The target was a bacterial ParA family protein.

Target sequence: MRRVVYNWKGGVGKSTIVCNLAAIATQEGKRVLLEDLDPQGNSTHYLLGYTRSALIASERCLIPFDCDAFSRQALYTLLQQVREIISDHNPQLEVDGIVANQFQPRARLPRQLLEEMLAEELPVLETKLSSSIKIRESHQHCKPLVFMDPQHKMTLEFRNLYHELQSN

Starting minibinder sequence: MSSSRRAGFFMFRNPETGNYTVWVHIEGEDSPREITVDPDAPDPPENPLDLDLSDPEDREMLDDLMRELAEFIRNR

The two are predicted to dock like this:
Amino acid sequence: MRRVVYNWKGGVGKSTIVCNLAAIATQEGKRVLLEDLDPQGNSTHYLLGYTRSALIASERCLIPFDCDAFSRQALYTLLQQVREIISDHNPQLEVDGIVANQFQPRARLPRQLLEEMLAEELPVLETKLSSSIKIRESHQHCKPLVFMDPQHKMTLEFRNLYHELQSN
Amino acid sequence: MSSSRRAGFFMFRNPETGNYTVWVHIEGEDSPREITVDPDAPDPPENPLDLDLSDPEDREMLDDLMRELAEFIRNR
């Protein structure tokens, strides 16, 4: 089964989410290939082409969303693009949902944005991913946080996300 | 049916070297193992996890894992 972590915007945590979900799958005895379909990472047109090809080739789509950095209008544009791929190219593609990343539950603006998204019945997942300096540390060591610090708050959040995705 | 020793893995390409990094979790081990695979090498490594090949469960696990790694590289 192929799952794409899809968002055409940089900085929303795609590679961090992918690596840590793969680490958990590995611990469960699964065998996973992580593909970077955009090895150059060059332009906005190229990023859209990369993510479109991944959507066409996948059975499942997970959409990371950074509440502090991402407008509702940009989210609607992204969801429209996903719907167009489902309609025109890949009717078997299923959206796992939208996962809030770098979430600060005490901050008013991120919480208000999520409330608005839920009121509009967008498929926001229950699991929220926080932020930690340990993520930067894991990137520096080239090792998933799940392997580096098995009891870290975010490691537990990734496990919750993994199990939520298995339930859907 | 028969219970074989399980190993999971995930692999990705290091863009700086062109090699695959493979993280392997062997059932019953506390820590994952890391290996590097050159996709252009003429021969696959014989025993990259340094397993005891006289143990038939470890031999079967290694053979199964190496077959699937080769499949992923071939289909890239």
């Amino acid at each position: 089964m192929r799952r794409v972590v899809y968002n055409w915007k940089g900085g929303v945590g795609k590679s961090t989410i992918v690596c840590n979900l793969a680490a958990i799958a590995t611990q469960e005895g699964k065998r996973v290939l992580l593909e970077d379909l955009d090895p150059q990472g060059n332009s906005t047109h190229y990023l859209l082409g990369y993510t479109r090809s991944a959507l066409i080739a996948s059975e499942r789509c997970l959409i990371p969303f950074d509440c502090d950095a991402f407008s509702r209008q940009a989210l609607y544009t992204l969801l429209q693009q996903v719907r167009e791929i489902i309609s025109d190219h890949n009717p078997q593609l299923e959206v796992d949902g939208i996962v809030a990343n770098q979430f600060q539950p005490r901050a008013r603006l991120p919480r208000q944005l999520l409330e608005e998204m839920l009121a509009e019945e967008l498929p926001v997942l229950e699991t929220k991913l926080s932020s930690s300096i340990k993520i930067r540390e894991s990137h520096q060591h080239c090792k998933p946080l799940v392997f580096m610090d098995p009891q870290h708050k975010m490691t537990l959040e990734f496990r919750n996300l993994y199990h939520e995705l298995q339930s859907n | 049916m028969s219970s074989s020793r399980r190993a999971g893995f995930f692999m990705f390409r290091n863009p700086e070297t062109g090699n695959y990094t493979v993280w392997v979790h062997i059932e019953g081990e506390d820590s994952p193992r890391e290996i590097t695979v050159d996709p252009d090498a003429p021969d696959p490594p014989e025993n990259p996890l340094d397993l005891d090949l006289s143990d038939p469960e470890d031999r079967e696990m290694l053979d199964d894992l190496m077959r699937e790694l080769a499949e992923f590289i071939r289909n890239r």

Every structure and every effect on binding described here was predicted by computer rather than measured.

The first trial made L65E in the starting design, and the prediction was that this edit would compromise binding. L65, on the binder's first helix, only grazed target R31, whereas the glutamate formed a salt bridge with it. However, the arginine lost its salt bridge to binder D64 and its hydrogen bond to the backbone of binder A7. The new carboxylate seems to have drawn R31 away from partners it already had. The starting design remained the incumbent.

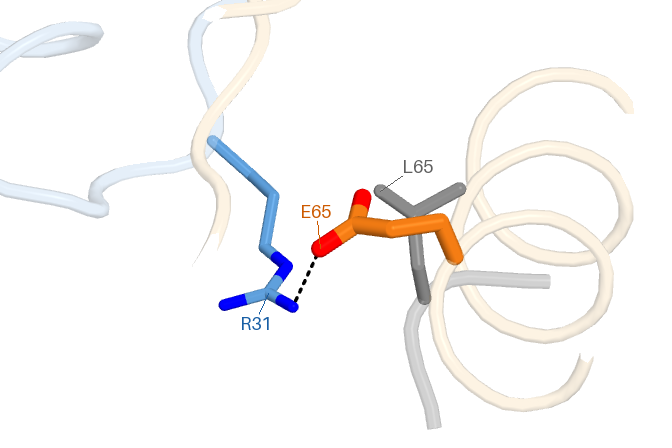
L65E beside target R31, with the old side chain in gray, the new one in orange and the target in blue. Throughout, dashed lines are the polar contacts of just the one model drawn; the text goes by what most predictions agree on, which may be fewer bonds.

In the second trial, L65Q appeared to compromise predicted binding. The glutamine found no lasting partner, and target R31 lost its contacts with binder A7, D64 and F72. Since a neutral side chain also unsettled the arginine, competing charge could not be the whole explanation. More likely, the hydrophobic leucine helped hold the helix in place in a way neither polar residue could.

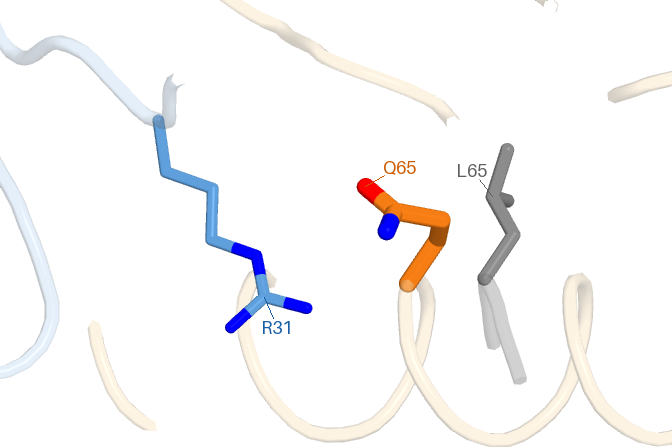
L65Q, shown with target R31.

The G8M variant was compared with the incumbent, and its computed binding was judged far worse. G8, on the binder's first strand, lay lightly against target T26, G29, K30 and R31. With methionine there, the binder could not be placed reliably, so there were no new contacts to interpret. The probable cause was a lack of room, since glycine lets a backbone approach more closely than any other residue does.

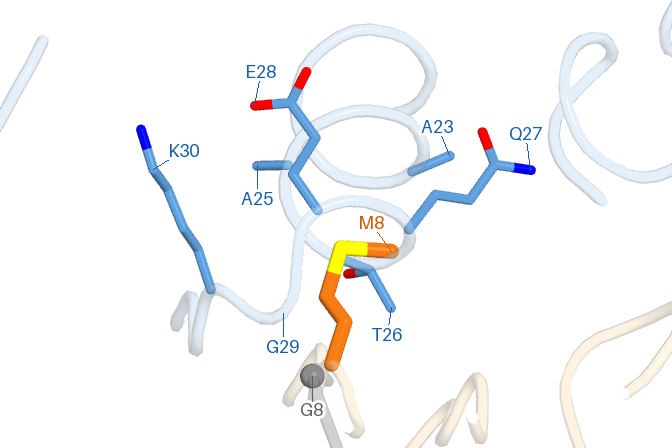
G8M laid onto the earlier design's pose, with target A23 and A25 through K30.

The E68Y variant showed poorer predicted binding. On the binder's first helix, E68 had rested against target R31 and paired with its charge. The tyrosine instead hydrogen-bonded to the backbone of target V32. Binder A7 and F72 also let go of R31, and the backbone of binder F9 lost its bond to target T26. The new hydrogen bond was apparently a poor exchange for an acid beside the arginine.

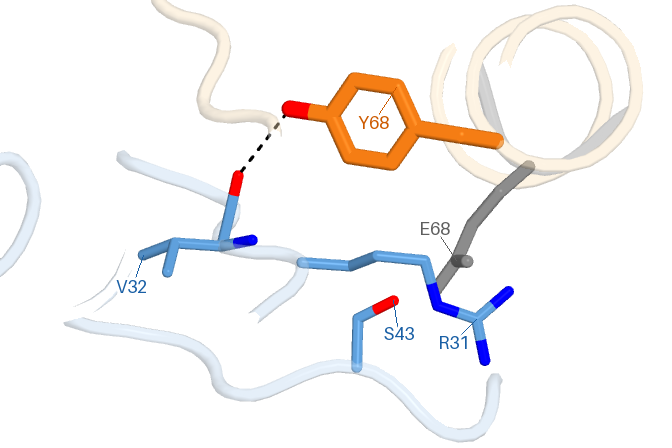
E68Y with target R31, V32 and S43, the old binder laid onto the new pose.

With F10M, the modelling suggested, binding would be essentially untouched. F10 reached from the first strand into a hydrophobic patch formed by target A22, A23, V32, L34, P144 and F147, while its backbone bonded to target T26. Methionine kept all of this except the V32 contact, so a long, flexible nonpolar chain seemed able to stand in for the ring. With no clear gain, the incumbent kept its phenylalanine.

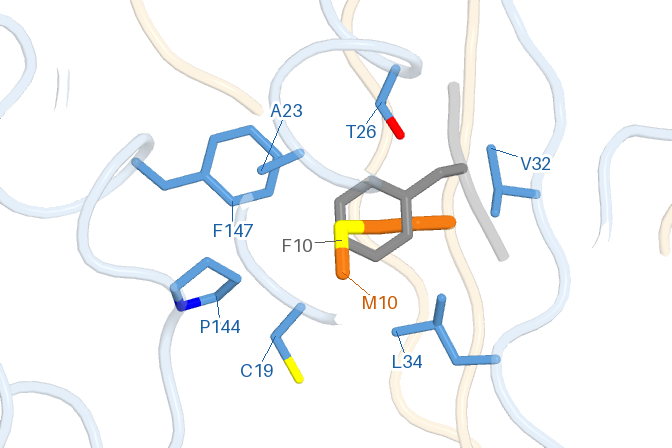
F10M among target C19, A23, T26, V32, L34, P144 and F147.

In the sixth trial, F9Q appeared to weaken modelled binding. Binder F9 paired backbone to backbone with target K30 and V32, as neighbouring strands do in a sheet, and also bonded to target T26 and leaned on R31. Glutamine preserved those contacts, but the binder lost the F10 backbone bond to T26 and the links from A7 and D64 to R31. The ring may therefore have been steadying its surroundings.

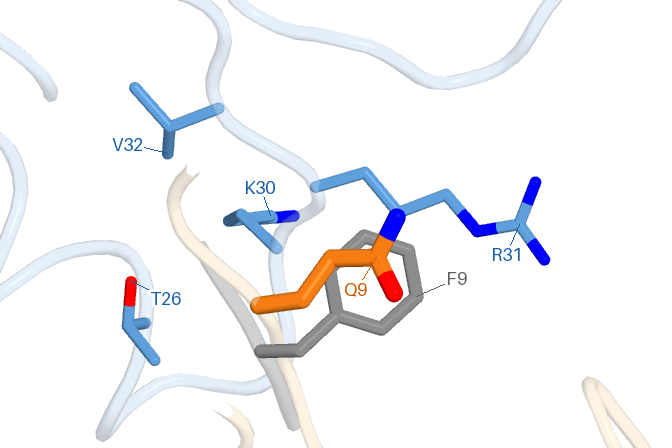
F9Q alongside target T26, K30, R31 and V32.

Set against the incumbent, the W23R variant was judged far worse in predicted binding. W23, on the binder's second strand, had lain against target K143 and F147, and the arginine variant gave no trustworthy model of the complex. Removing a broad aromatic face from F147 while bringing a positive charge near a lysine would plausibly account for that.

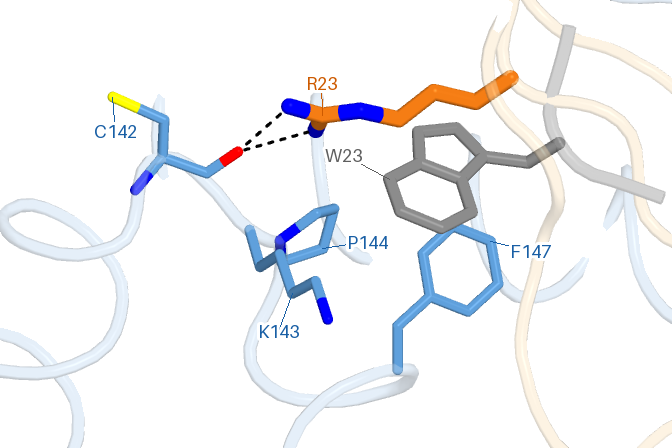
W23R with target C142, K143, P144 and F147.

The M11F variant showed poorer computed binding. Binder M11 continued the strand pairing through backbone bonds with target V32 and L34, and its side chain touched target L33. Phenylalanine kept the L33 and L34 contacts but lost the bond to V32. Binder F9 also lost its bond to target T26, and binder A7 and F72 parted from R31. The rigid ring probably wedged the strands apart where methionine could bend to fit.

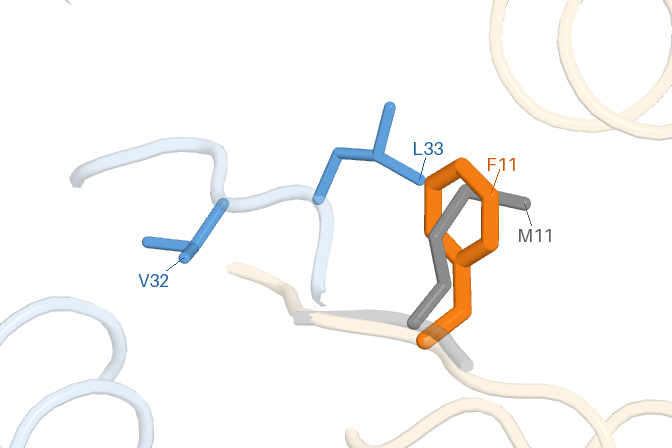
M11F next to target V32 and L33.

Had H25A been adopted, binding would have been expected to stay about the same. H25, on the binder's second strand, sat against target T26 and Q27, and alanine still reached both. That suggested the imidazole ring contributed little beyond what a methyl group could supply. The edit was not carried forward.

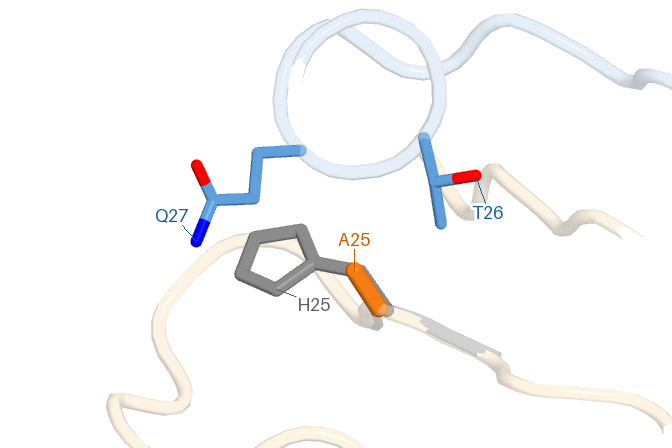
H25A facing target T26 and Q27.

In the tenth trial, W23Y appeared to reduce predicted binding. Tyrosine stayed against target F147 and added a hydrogen bond to the backbone of target C142, but gave up the tryptophan's packing with target K143. The penalty was milder than with arginine, consistent with a site that favored an aromatic ring and was best covered by the larger indole.

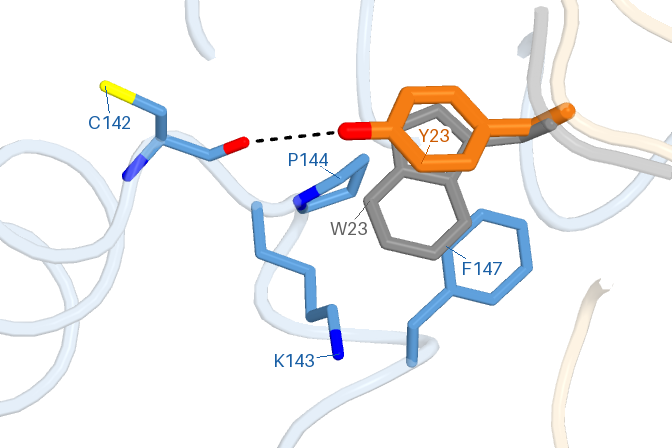
W23Y with target C142, K143, P144 and F147.

The F10L variant was weighed against the incumbent, and its modelled binding came out worse. Leucine still touched target A22, V32, L34 and F147, but no longer reached A23 or P144, and it merely rested against T26 where there had been a backbone hydrogen bond. Binder F72 also came off target R31. Taken with the tolerated methionine, this suggested that the patch needed reach as well as hydrophobicity, and that the shorter, branched leucine could not span it.

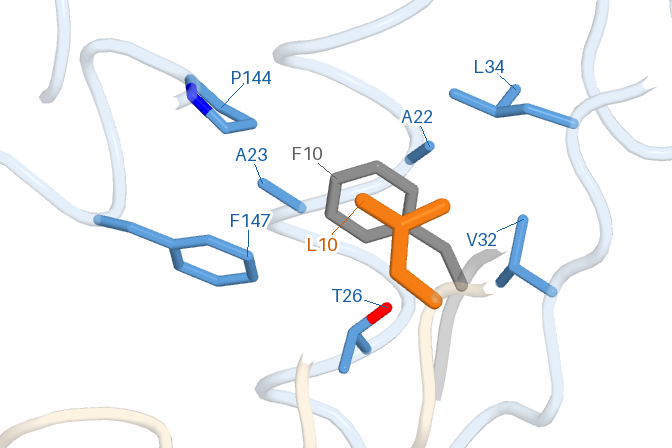
F10L among target A22, A23, T26, V32, L34, P144 and F147.

The D50G variant showed better predicted binding and became the incumbent. Position 50 lay in a binder loop, and neither aspartate nor glycine made any persistent contact with the target, so the contacts did not explain the gain. Glycine can adopt backbone angles that strain other residues and might have relaxed the loop, but that was only conjecture.

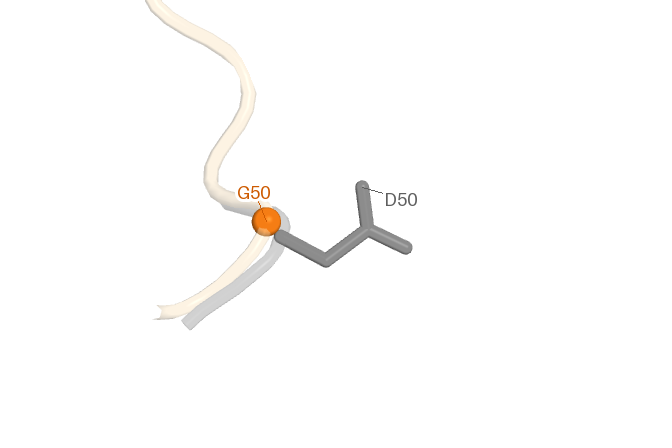
D50G in its binder loop, with no target residue near enough to be drawn.

If D64Y were added to the D50G incumbent, the calculation indicated, binding would probably suffer. D64, on the first helix, had formed a salt bridge with target R31, and tyrosine replaced it with a hydrogen bond. The backbone bonds from binder A7 to R31 and from binder F9 to target T26 disappeared as well. As at position 68, a bulky neutral group seemed a poor substitute for a carboxylate.

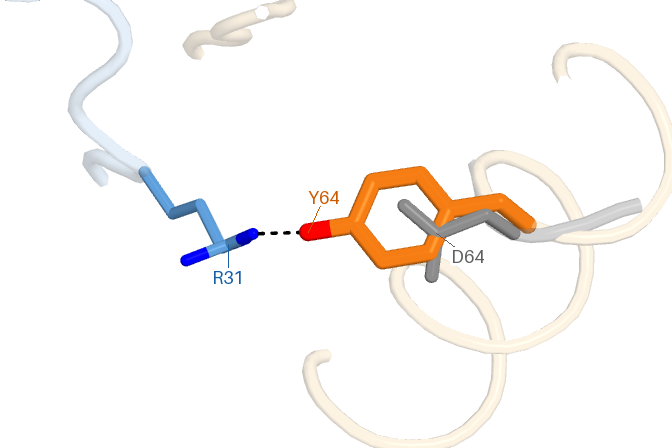
D64Y beside target R31, the old binder laid onto the new pose.

In the fourteenth trial, D64G appeared to impair computed binding. Glycine gave up the salt bridge to target R31 and offered nothing in its place, while the rest of the interface held. This was the cleaner test of the position. Because a large and a tiny replacement both fell short, the missing negative charge was the likeliest common cause.

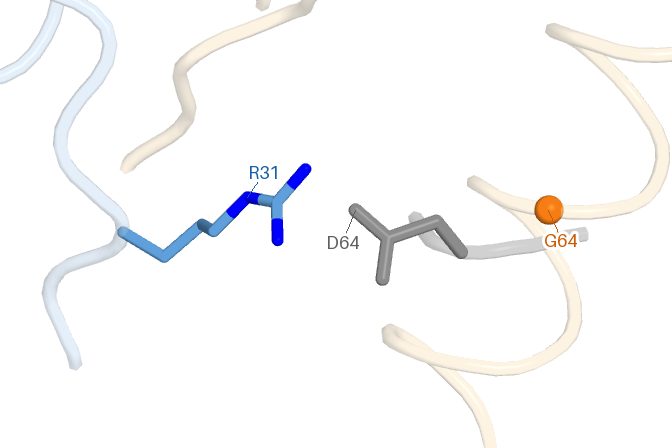
D64G, shown with target R31.

The G8T variant was assessed against the incumbent, and its predicted binding was judged far worse. Where glycine had only brushed the surface, threonine hydrogen-bonded to the backbone of target T26 and pressed against target G29 and K30. Next door, however, binder F9 lost its backbone pairing with K30. As with methionine, the side chain appears to have intruded where the chains needed to lie close, and its added contacts did not compensate.

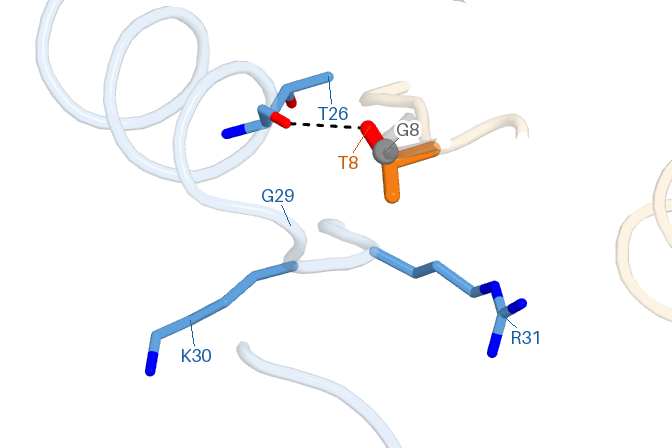
G8T with target T26, G29, K30 and R31.

The E68D variant showed better modelled binding, and the edit was kept alongside D50G. Aspartate lay against target R31 and formed a salt bridge with it, just as glutamate had, so the contacts alone did not account for the improvement. A shorter acid has less flexibility to lose on binding and may have suited the spacing better, while retaining the charge that tyrosine had removed.

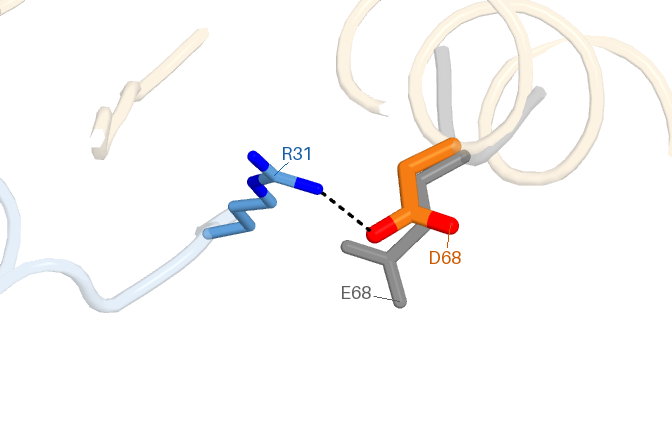
E68D beside target R31.

The best design overall was D50G/E68D. It was predicted to bind far better than the starting design, and its interface was modelled with confidence.

Final sequence: MSSSRRAGFFMFRNPETGNYTVWVHIEGEDSPREITVDPDAPDPPENPLGLDLSDPEDREMLDDLMRDLAEFIRNR

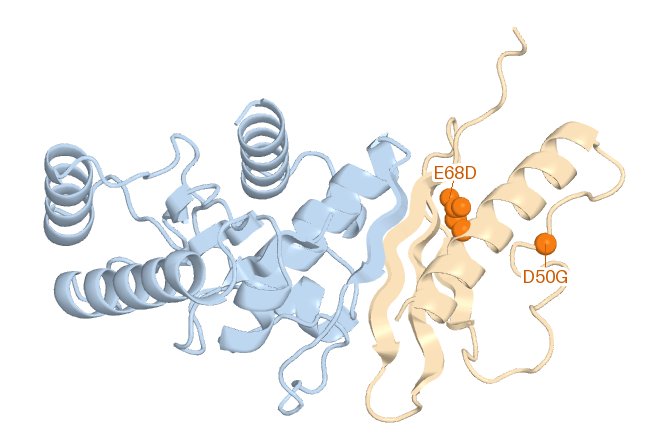
The whole final complex, with the target in pale blue, the binder in pale orange and the D50G/E68D positions as orange spheres.

Taken together, the predictions favored a binder that laid its first strand along target K30 to L34, paired through the backbones of F9 and M11. That strand did best with glycine at position 8, phenylalanine rather than glutamine at 9, and flexible methionine rather than a ring at 11. Position 10 needed a nonpolar side chain long enough to reach target A23 and P144, either phenylalanine or methionine. Position 23 favored tryptophan against target K143 and F147, whereas position 25 tolerated alanine.

Around target R31, the predictions favored acids at binder positions 64 and 68, with aspartate preferred to glutamate at 68, supported by the A7 backbone, the F72 ring and a leucine at 65. Away from the interface, glycine was preferred at loop position 50. The edits most to avoid were a side chain at position 8 and arginine at 23, followed by neutral replacements for either acid, polar residues at 65 and leucine at 10. A new hydrogen bond or salt bridge did not improve predicted binding when it came at the expense of strand pairing, aromatic packing or the existing partners of R31.